# Antibody Fv substitutions against bacterial KhpA

The binder covers a patch of the bacterial RNA-binding protein KhpA where short helices flank a glycine-rich loop. Acidic residues lie at one end of the patch, hydrophobic ones in the middle, and arginines and a glutamine in and just beyond the loop.

Target: MTPPRKPTCQTPTTRNSPDPIGEWSVKELVEYIAKLLVDSPDEVSVGEGLVGRTTIIELSVAPDDLGQVIGRQGRTARALRTVLAAAAARENGKAVLEIVE

Starting Fv: VH: QVQLQQPGAELVQPGTSVRLSCKASGYRFNSYYMHWVKQRPGQGLEWIGEIAVYNDVINYNEKFKTKATLTVDKSSSTAYMQLSSLTSEDSAVYYCTRDDLYTGGLEYWGQGTLVTVSA VL: DIQMTQSPASLSASVGETVTITCRASGNIGDRLAWYQQKQGKSPQLLVYNADNLADGVPSRFSGSESGTQYSLKINSLQPEDFGSYYCQHLGDDSYTFGSGTKLELK

Structure prediction before any mutation:
Amino acid sequence: MTPPRKPTCQTPTTRNSPDPIGEWSVKELVEYIAKLLVDSPDEVSVGEGLVGRTTIIELSVAPDDLGQVIGRQGRTARALRTVLAAAAARENGKAVLEIVE
Amino acid sequence: QVQLQQPGAELVQPGTSVRLSCKASGYRFNSYYMHWVKQRPGQGLEWIGEIAVYNDVINYNEKFKTKATLTVDKSSSTAYMQLSSLTSEDSAVYYCTRDDLYTGGLEYWGQGTLVTVSA
Amino acid sequence: DIQMTQSPASLSASVGETVTITCRASGNIGDRLAWYQQKQGKSPQLLVYNADNLADGVPSRFSGSESGTQYSLKINSLQPEDFGSYYCQHLGDDSYTFGSGTKLELK
């Protein structure tokens, strides 16, 4: 089940706001985004752990999908980390993303 | 182990086209970018362009946009570069090279194909 | 369009000397700079990425550094295998740009 989508007021451009991110854990958010980026969404796996007060999100994808989640010069990975950090900060938390090869 | 295999030489005539090949092995071809670099005899390196194998997005050096065409064949793990309207200025060694996904540094290089354009 | 001005074009040095090669970027490029070594008749090899990180297997006598828009490759205590050509490269958003190269020759 894609956890992120709720009915929203639709615009003709189909770029509706996603479901409220506040209803998702940071783990669910990463999983949702990763599955949209890759060719093999069934091979996406997201683990969650803690180091001190920081949530560690471990993303694993099919080997052939690494380029799609990392992006040119790491651009996509950095964007994903930025979104994750913002989502965690909204809940007064910290989270970091590790992409496991 | 990562290998990029290129033919050693191509002898071609002015005004024609040539398609250079780069056969990749030892890594997940579809996950990386392939780059092409020109080096005229006794001169420096020029970046020609890159192609993202997984989605065929290409970035060209402006100088080469009308000279070079980059393609890939995923089924054979082979990258191609076609050079058109050949002149003596195109006589050079052409390298294919694969980057690192995070840094973009060009980690692995083919041995290069020497293209000689002569009448 | 970022241009890379590499100097010197050629350099003669003896084994055991320390040499420095520089590249100046025409604008702010941060740490998106790499250095390559090319020995005569061979393909280039990556030496430094992210301006100051050594690639795997590169001897510690090589180091990269950055000051503003100036980037330097330093080779301490030159060895016979270090002679050849060196190139910097800006790893840009839309294109990659090599410097013009420095030929390091045995004096």

All structures and outcomes here are computed, not measured, and real binding may differ. Binder residues carry HC (heavy chain) or LC (light chain) and are numbered sequentially along each; unprefixed residues are the target's. Each mutant is built on and compared with the current lead, initially the starting Fv.

## LC p.Arg32Leu/p.Asp93Gly/p.Tyr96Gly

LC Arg32 in CDR-L1 sits near the like-charged Arg75. In CDR-L3, LC Asp93 forms a salt bridge with Arg75, and LC Tyr96 hydrogen-bonds to Gln73.

The call for this mutant: predicted binding is down. The model cannot place it reliably. Two new glycines may loosen CDR-L3, outweighing any relief from charge repulsion.

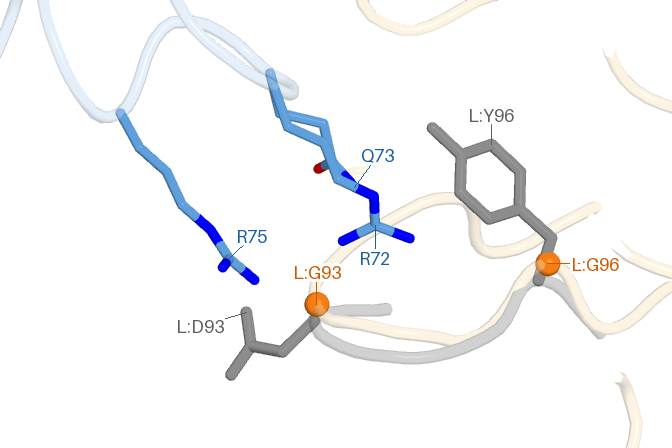
LC p.Asp93Gly/p.Tyr96Gly overlaid on the earlier pose near Arg72, Gln73 and Arg75, with old side chains gray, new ones orange and target residues blue. Throughout, dashed lines are the polar contacts of just the one model drawn; a bond that most other predictions lack is treated as absent in the text.

## HC p.Tyr33Ile

HC Tyr33 in CDR-H1 lies against Arg72 and hydrogen-bonds to its backbone.

Predicted binding far surpasses that of the current lead, and the substitution is carried forward. HC Ile33 keeps only the packing. HC Ser31 gains a hydrogen bond to the Leu66 backbone and the HC Tyr54 backbone gains one to Gln68, while LC Tyr96 loses its bond to Gln73. The smaller side chain may let the heavy chain settle closer.

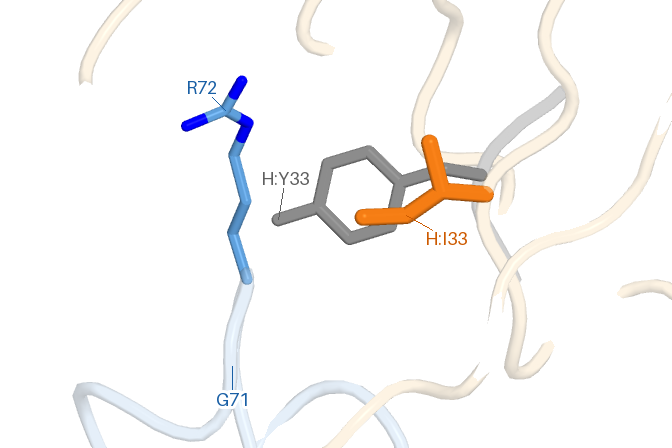
HC p.Tyr33Ile beside Gly71 and Arg72.

## HC p.Asn30Arg/p.Thr103Leu and LC p.Asp94Glu

HC Asn30 in CDR-H1 hydrogen-bonds to Asp64. HC Thr103 in CDR-H3 grazes Gln73, and LC Asp94 grazes Arg72.

The change is expected to hurt binding badly, and no dependable pose emerges. Arginine complements Asp64 in charge but may be too long to replace asparagine here; the other substitutions could also be responsible.

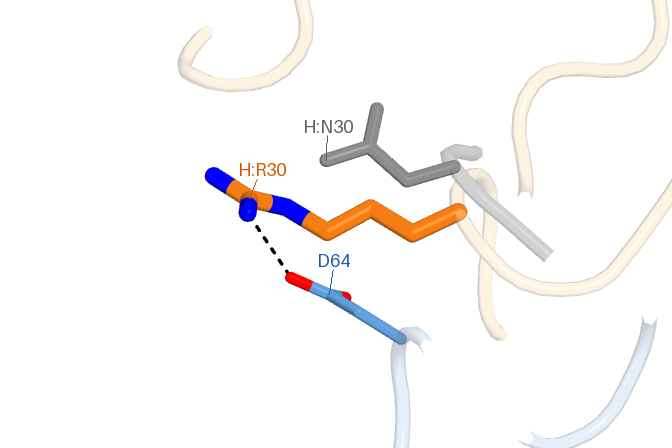
HC p.Asn30Arg beside Asp64.

## HC p.Asn55Asp/p.Tyr102Ile and LC p.Tyr96Gly

HC Asn55 in CDR-H2 brushes Gln68. HC Tyr102 in CDR-H3 rests on Ile70 and pairs backbones with Gly74. LC Tyr96 now only skims Arg72 and Gln73.

Predicted affinity stands far below that of the current lead, with the placement uncertain. Removing an aromatic ring from each CDR3 may undermine the surface that holds the target loop.

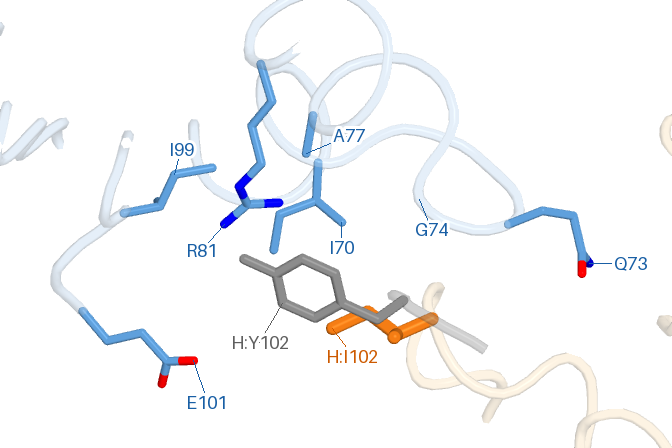
HC p.Tyr102Ile with target residues including Ile70, Gly74 and Arg81.

## HC p.Asn55Lys/p.Leu101Phe and LC p.Asp94Leu

HC Leu101 in CDR-H3 packs against Ile70, and its backbone bonds to those of Gln73 and Gly74. HC Asn55 and LC Asp94 are peripheral.

This mutant gives a large predicted affinity loss and no trustworthy complex. Phenylalanine may crowd the site beside Ile70, though the accompanying charge changes prevent a firm attribution.

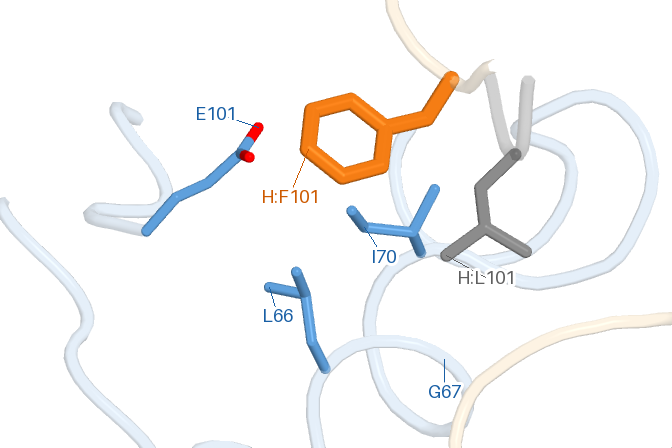
HC p.Leu101Phe overlaid on the earlier pose near Leu66, Gly67 and Ile70.

## HC p.Tyr102Phe

This substitution removes only the hydroxyl of HC Tyr102, which contacts Ile70 and the Gly74 backbone.

The call: predicted binding is sharply down, and the model finds no convincing arrangement. The known contacts do not explain this, since phenylalanine could make them too. The position may need a polar tip.

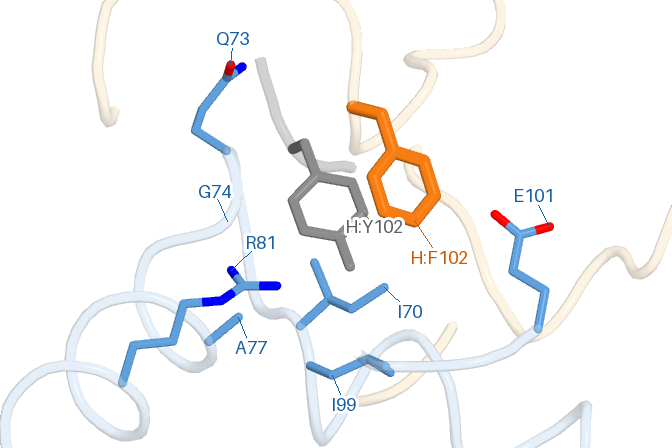
HC p.Tyr102Phe with target residues including Ile70, Gly74 and Arg81.

## LC p.Ala51Val/p.Leu91Thr/p.Gly92Asp

LC Ala51 in CDR-L2 has no steady contact. In CDR-L3, the LC Leu91 backbone hydrogen-bonds to Gln73, and the LC Gly92 backbone to Arg72 and Gln73.

Modelled binding trails the current lead by a wide margin, without a reliable pose. Glycine permits backbone angles that other residues disfavor, so replacing it may distort this bonding edge.

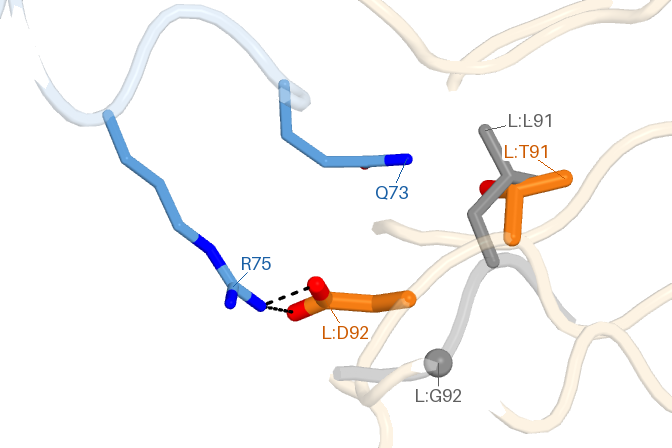
LC p.Leu91Thr/p.Gly92Asp beside Gln73 and Arg75.

## HC p.Ser31Asn/p.Leu101Ile/p.Tyr102Glu

HC Ser31 in CDR-H1 hydrogen-bonds to the backbones of Pro63, Asp64 and Leu66. HC Leu101 and HC Tyr102 both lean on Ile70 and bond to the loop backbone.

The change is predicted to help binding, and this mutant becomes the current lead. HC Asn31 bonds to the Pro63, Leu66 and Gly67 backbones and packs more broadly. HC Ile101 touches Leu66 as well as Ile70 but lacks the backbone bonds. HC Glu102 keeps the tyrosine's contacts, consistent with a preference for a polar tip. LC Arg32 leaves Arg75 and bonds to Gln73. A snugger fit along the helix is plausible, but no substitution can be credited alone.

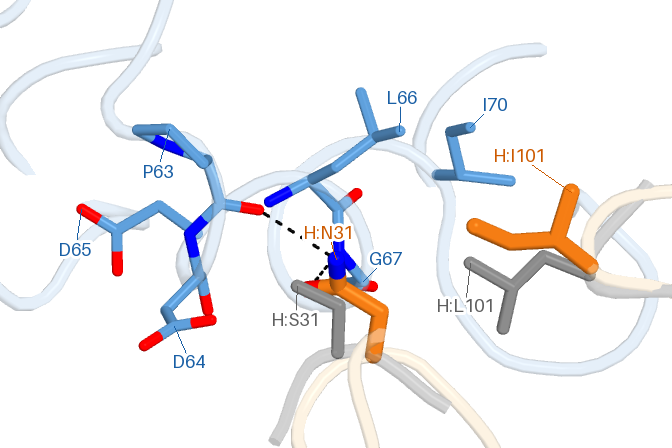
HC p.Ser31Asn/p.Leu101Ile beside Pro63 through Gly67 and Ile70.

## LC p.Asp94Glu

LC Asp94 makes only glancing contact with Arg72.

Predicted affinity stands about level with the current lead, which is retained. LC Glu94 is just as marginal, so the extra length seems irrelevant. This suggests that the HC substitutions drove the earlier loss involving p.Asp94Glu, although the background differs.

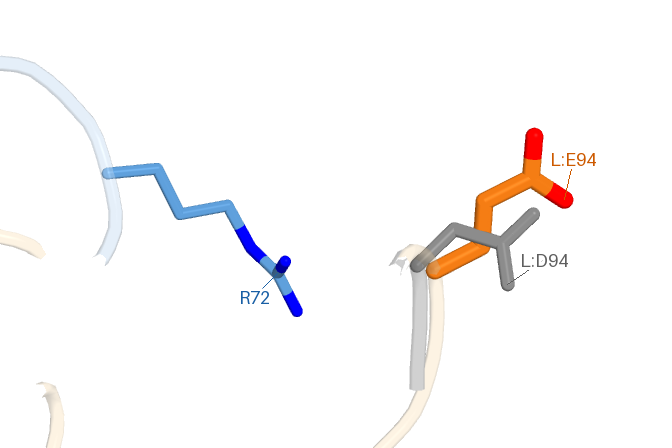
LC p.Asp94Glu beside Arg72.

## LC p.Asp93Pro/p.Ser95Asn/p.Tyr96Trp

LC Asp93 packs and forms a salt bridge with Arg75, and its backbone bonds to Arg72. LC Ser95 and LC Tyr96 lightly touch the target loop.

This mutant gives a large predicted affinity loss. LC Pro93 keeps the Arg72 bond but loses Arg75, LC Asn95 makes no lasting contact, and LC Trp96 packs against Gln73. Lost Arg75 contact or a reshaped CDR-L3 could be the cause.

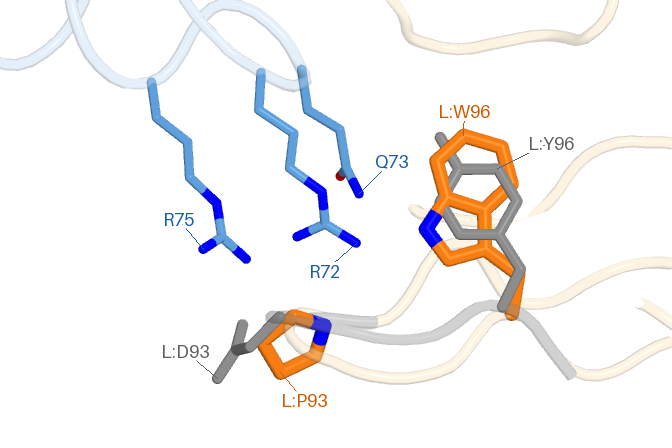
LC p.Asp93Pro/p.Tyr96Trp beside Arg72, Gln73 and Arg75.

## HC p.Glu50Gln/p.Asn55Leu/p.Thr103Leu

HC Glu50 in CDR-H2 packs against Arg72 and forms a salt bridge with it. HC Asn55 is now clear of the target, and HC Thr103 grazes Gln73.

The call: predicted binding is far down, with no well-defined pose. Neutralizing the partner of Arg72 is a likely cause, but HC p.Thr103Leu has now appeared in two unfavorable mutants and is also suspect.

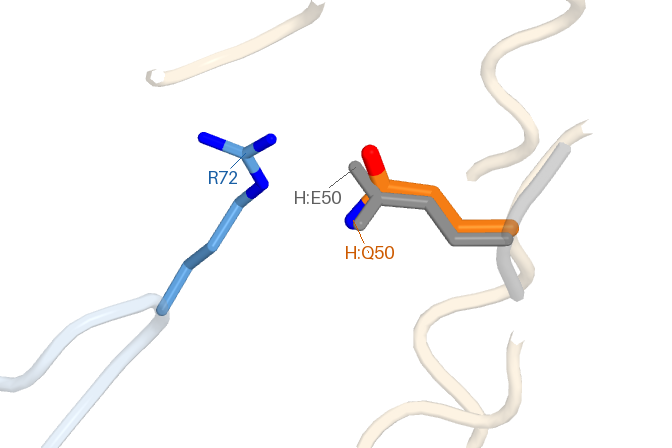
HC p.Glu50Gln overlaid on the earlier pose near Arg72.

## HC p.Arg28Lys/p.Ile101Lys and LC p.Leu91Pro

HC Arg28 in CDR-H1 lies on Pro63 and forms a salt bridge with Asp64. HC Ile101 contacts Leu66 and Ile70, and the LC Leu91 backbone bonds to Gln73.

Predicted binding falls far short of the current lead. HC Lys28 keeps the salt bridge but loses Pro63. HC Lys101 touches Ile70 and restores the loop backbone bonds but loses Leu66, while HC Glu102 comes off Ile70. LC Pro91 keeps its bond. Poorer packing, with a charge beside a hydrophobic patch, may explain the drop.

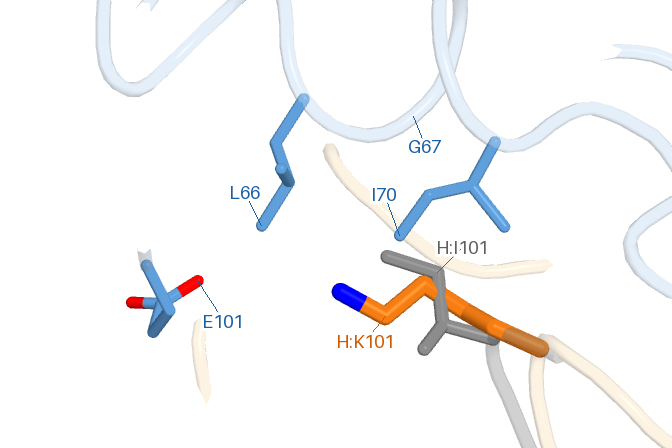
HC p.Ile101Lys beside Leu66, Gly67 and Ile70.

## HC p.Arg28Ser/p.Asn31Tyr/p.Asn55Arg

HC Arg28 engages Pro63 and Asp64, HC Asn31 bonds to the helix backbone, and HC Asn55 is free.

The change is expected to hurt binding severely, and the model cannot settle on a complex. Serine cannot form the salt bridge, and tyrosine is probably too bulky for asparagine's close fit.

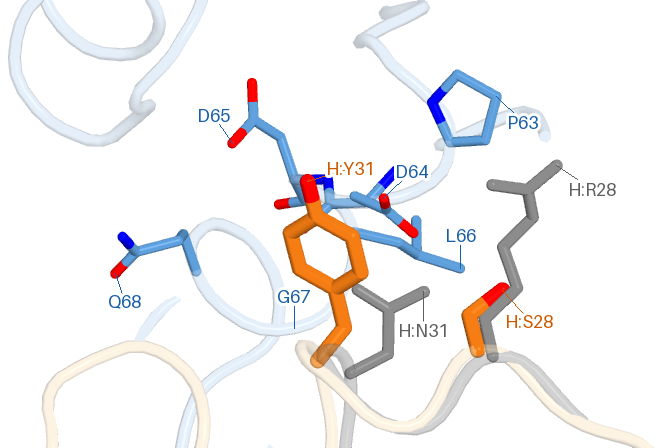
HC p.Arg28Ser/p.Asn31Tyr overlaid on the earlier pose near Pro63 through Gln68.

## HC p.Ile101Ser and LC p.Arg32Lys/p.Leu91Ile

HC Ile101 covers Leu66 and Ile70. LC Arg32 and the LC Leu91 backbone both hydrogen-bond to Gln73.

Predicted affinity stands below that of the current lead. HC Ser101 makes the loop backbone bonds but no packing, and HC Glu102 loses Ile70 and Gly74. LC Lys32 sits near the like-charged Arg78, LC Ile91 packs against Gln73, and LC Tyr96 regains its Gln73 bond. The added hydrogen bonds apparently cannot offset exposing Ile70 and introducing repulsion.

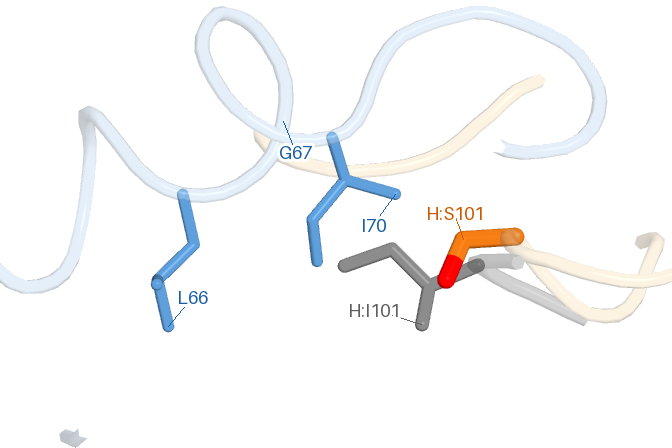
HC p.Ile101Ser beside Leu66, Gly67 and Ile70.

## HC p.Glu50Asp/p.Ala52Phe and LC p.Asp93Lys

HC Glu50 forms a salt bridge with Arg72, and LC Asp93 with Arg75. HC Ala52 in CDR-H2 has no steady contact.

This mutant gives a predicted affinity gain and is carried forward. HC Asp50 keeps its salt bridge, and HC Phe52 skims Gly67, Gln68 and Arg72. LC Lys93 still packs against Arg75 and bonds to it through the backbone, so that salt bridge appears dispensable. HC Tyr54 leaves Gly67 and Arg72 and gains hydrogen bonds to Asp39 and Asp65. This wider reach may underlie the gain, though the substitutions are not tested separately.

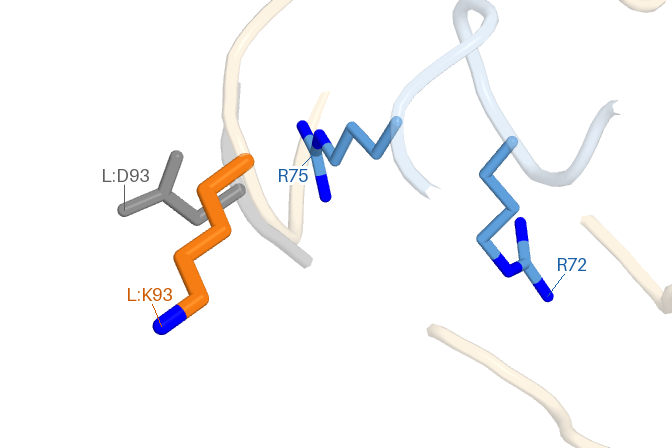
LC p.Asp93Lys beside Arg72 and Arg75.

## The resulting design

The best design combines HC p.Ser31Asn/p.Tyr33Ile/p.Glu50Asp/p.Ala52Phe/p.Leu101Ile/p.Tyr102Glu with LC p.Asp93Lys. It is predicted to bind far better than the starting Fv, and its interface is modelled with confidence.

Final Fv: VH: QVQLQQPGAELVQPGTSVRLSCKASGYRFNNYIMHWVKQRPGQGLEWIGDIFVYNDVINYNEKFKTKATLTVDKSSSTAYMQLSSLTSEDSAVYYCTRDDIETGGLEYWGQGTLVTVSA VL: DIQMTQSPASLSASVGETVTITCRASGNIGDRLAWYQQKQGKSPQLLVYNADNLADGVPSRFSGSESGTQYSLKINSLQPEDFGSYYCQHLGKDSYTFGSGTKLELK

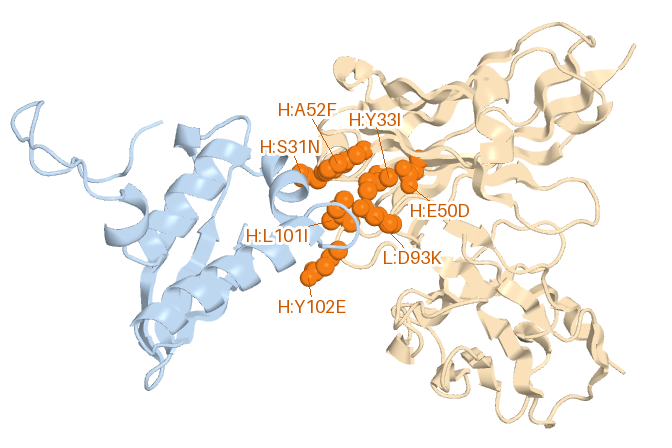
The final complex, with the target pale blue, the binder pale orange and side chains that differ from the start as orange spheres.

## What KhpA wants from a binder

At the acidic end, the predictions favor HC Arg28 against Pro63 and Asp64, a compact hydrogen-bonding residue such as HC Asn31 along the helix backbone, and HC Tyr54 reaching Asp39 and Asp65. For Arg72, they favor an acid at HC 50 and isoleucine over tyrosine at HC 33. Ile70 is best covered by a branched aliphatic residue at HC 101, beside a polar-tipped one at HC 102. On the light chain, they favor LC Arg32, LC Gly92 and LC Tyr96 for hydrogen bonds to Gln73, and a side chain at LC 93 that packs against Arg75, not necessarily an acid.

The predictions argue against phenylalanine at HC 102. More tentatively, since these come in combinations, they disfavor aromatic, charged or small residues at HC 101, bulky ones at HC 30 and 31, a neutral HC 50, and new glycines or prolines in CDR-L3.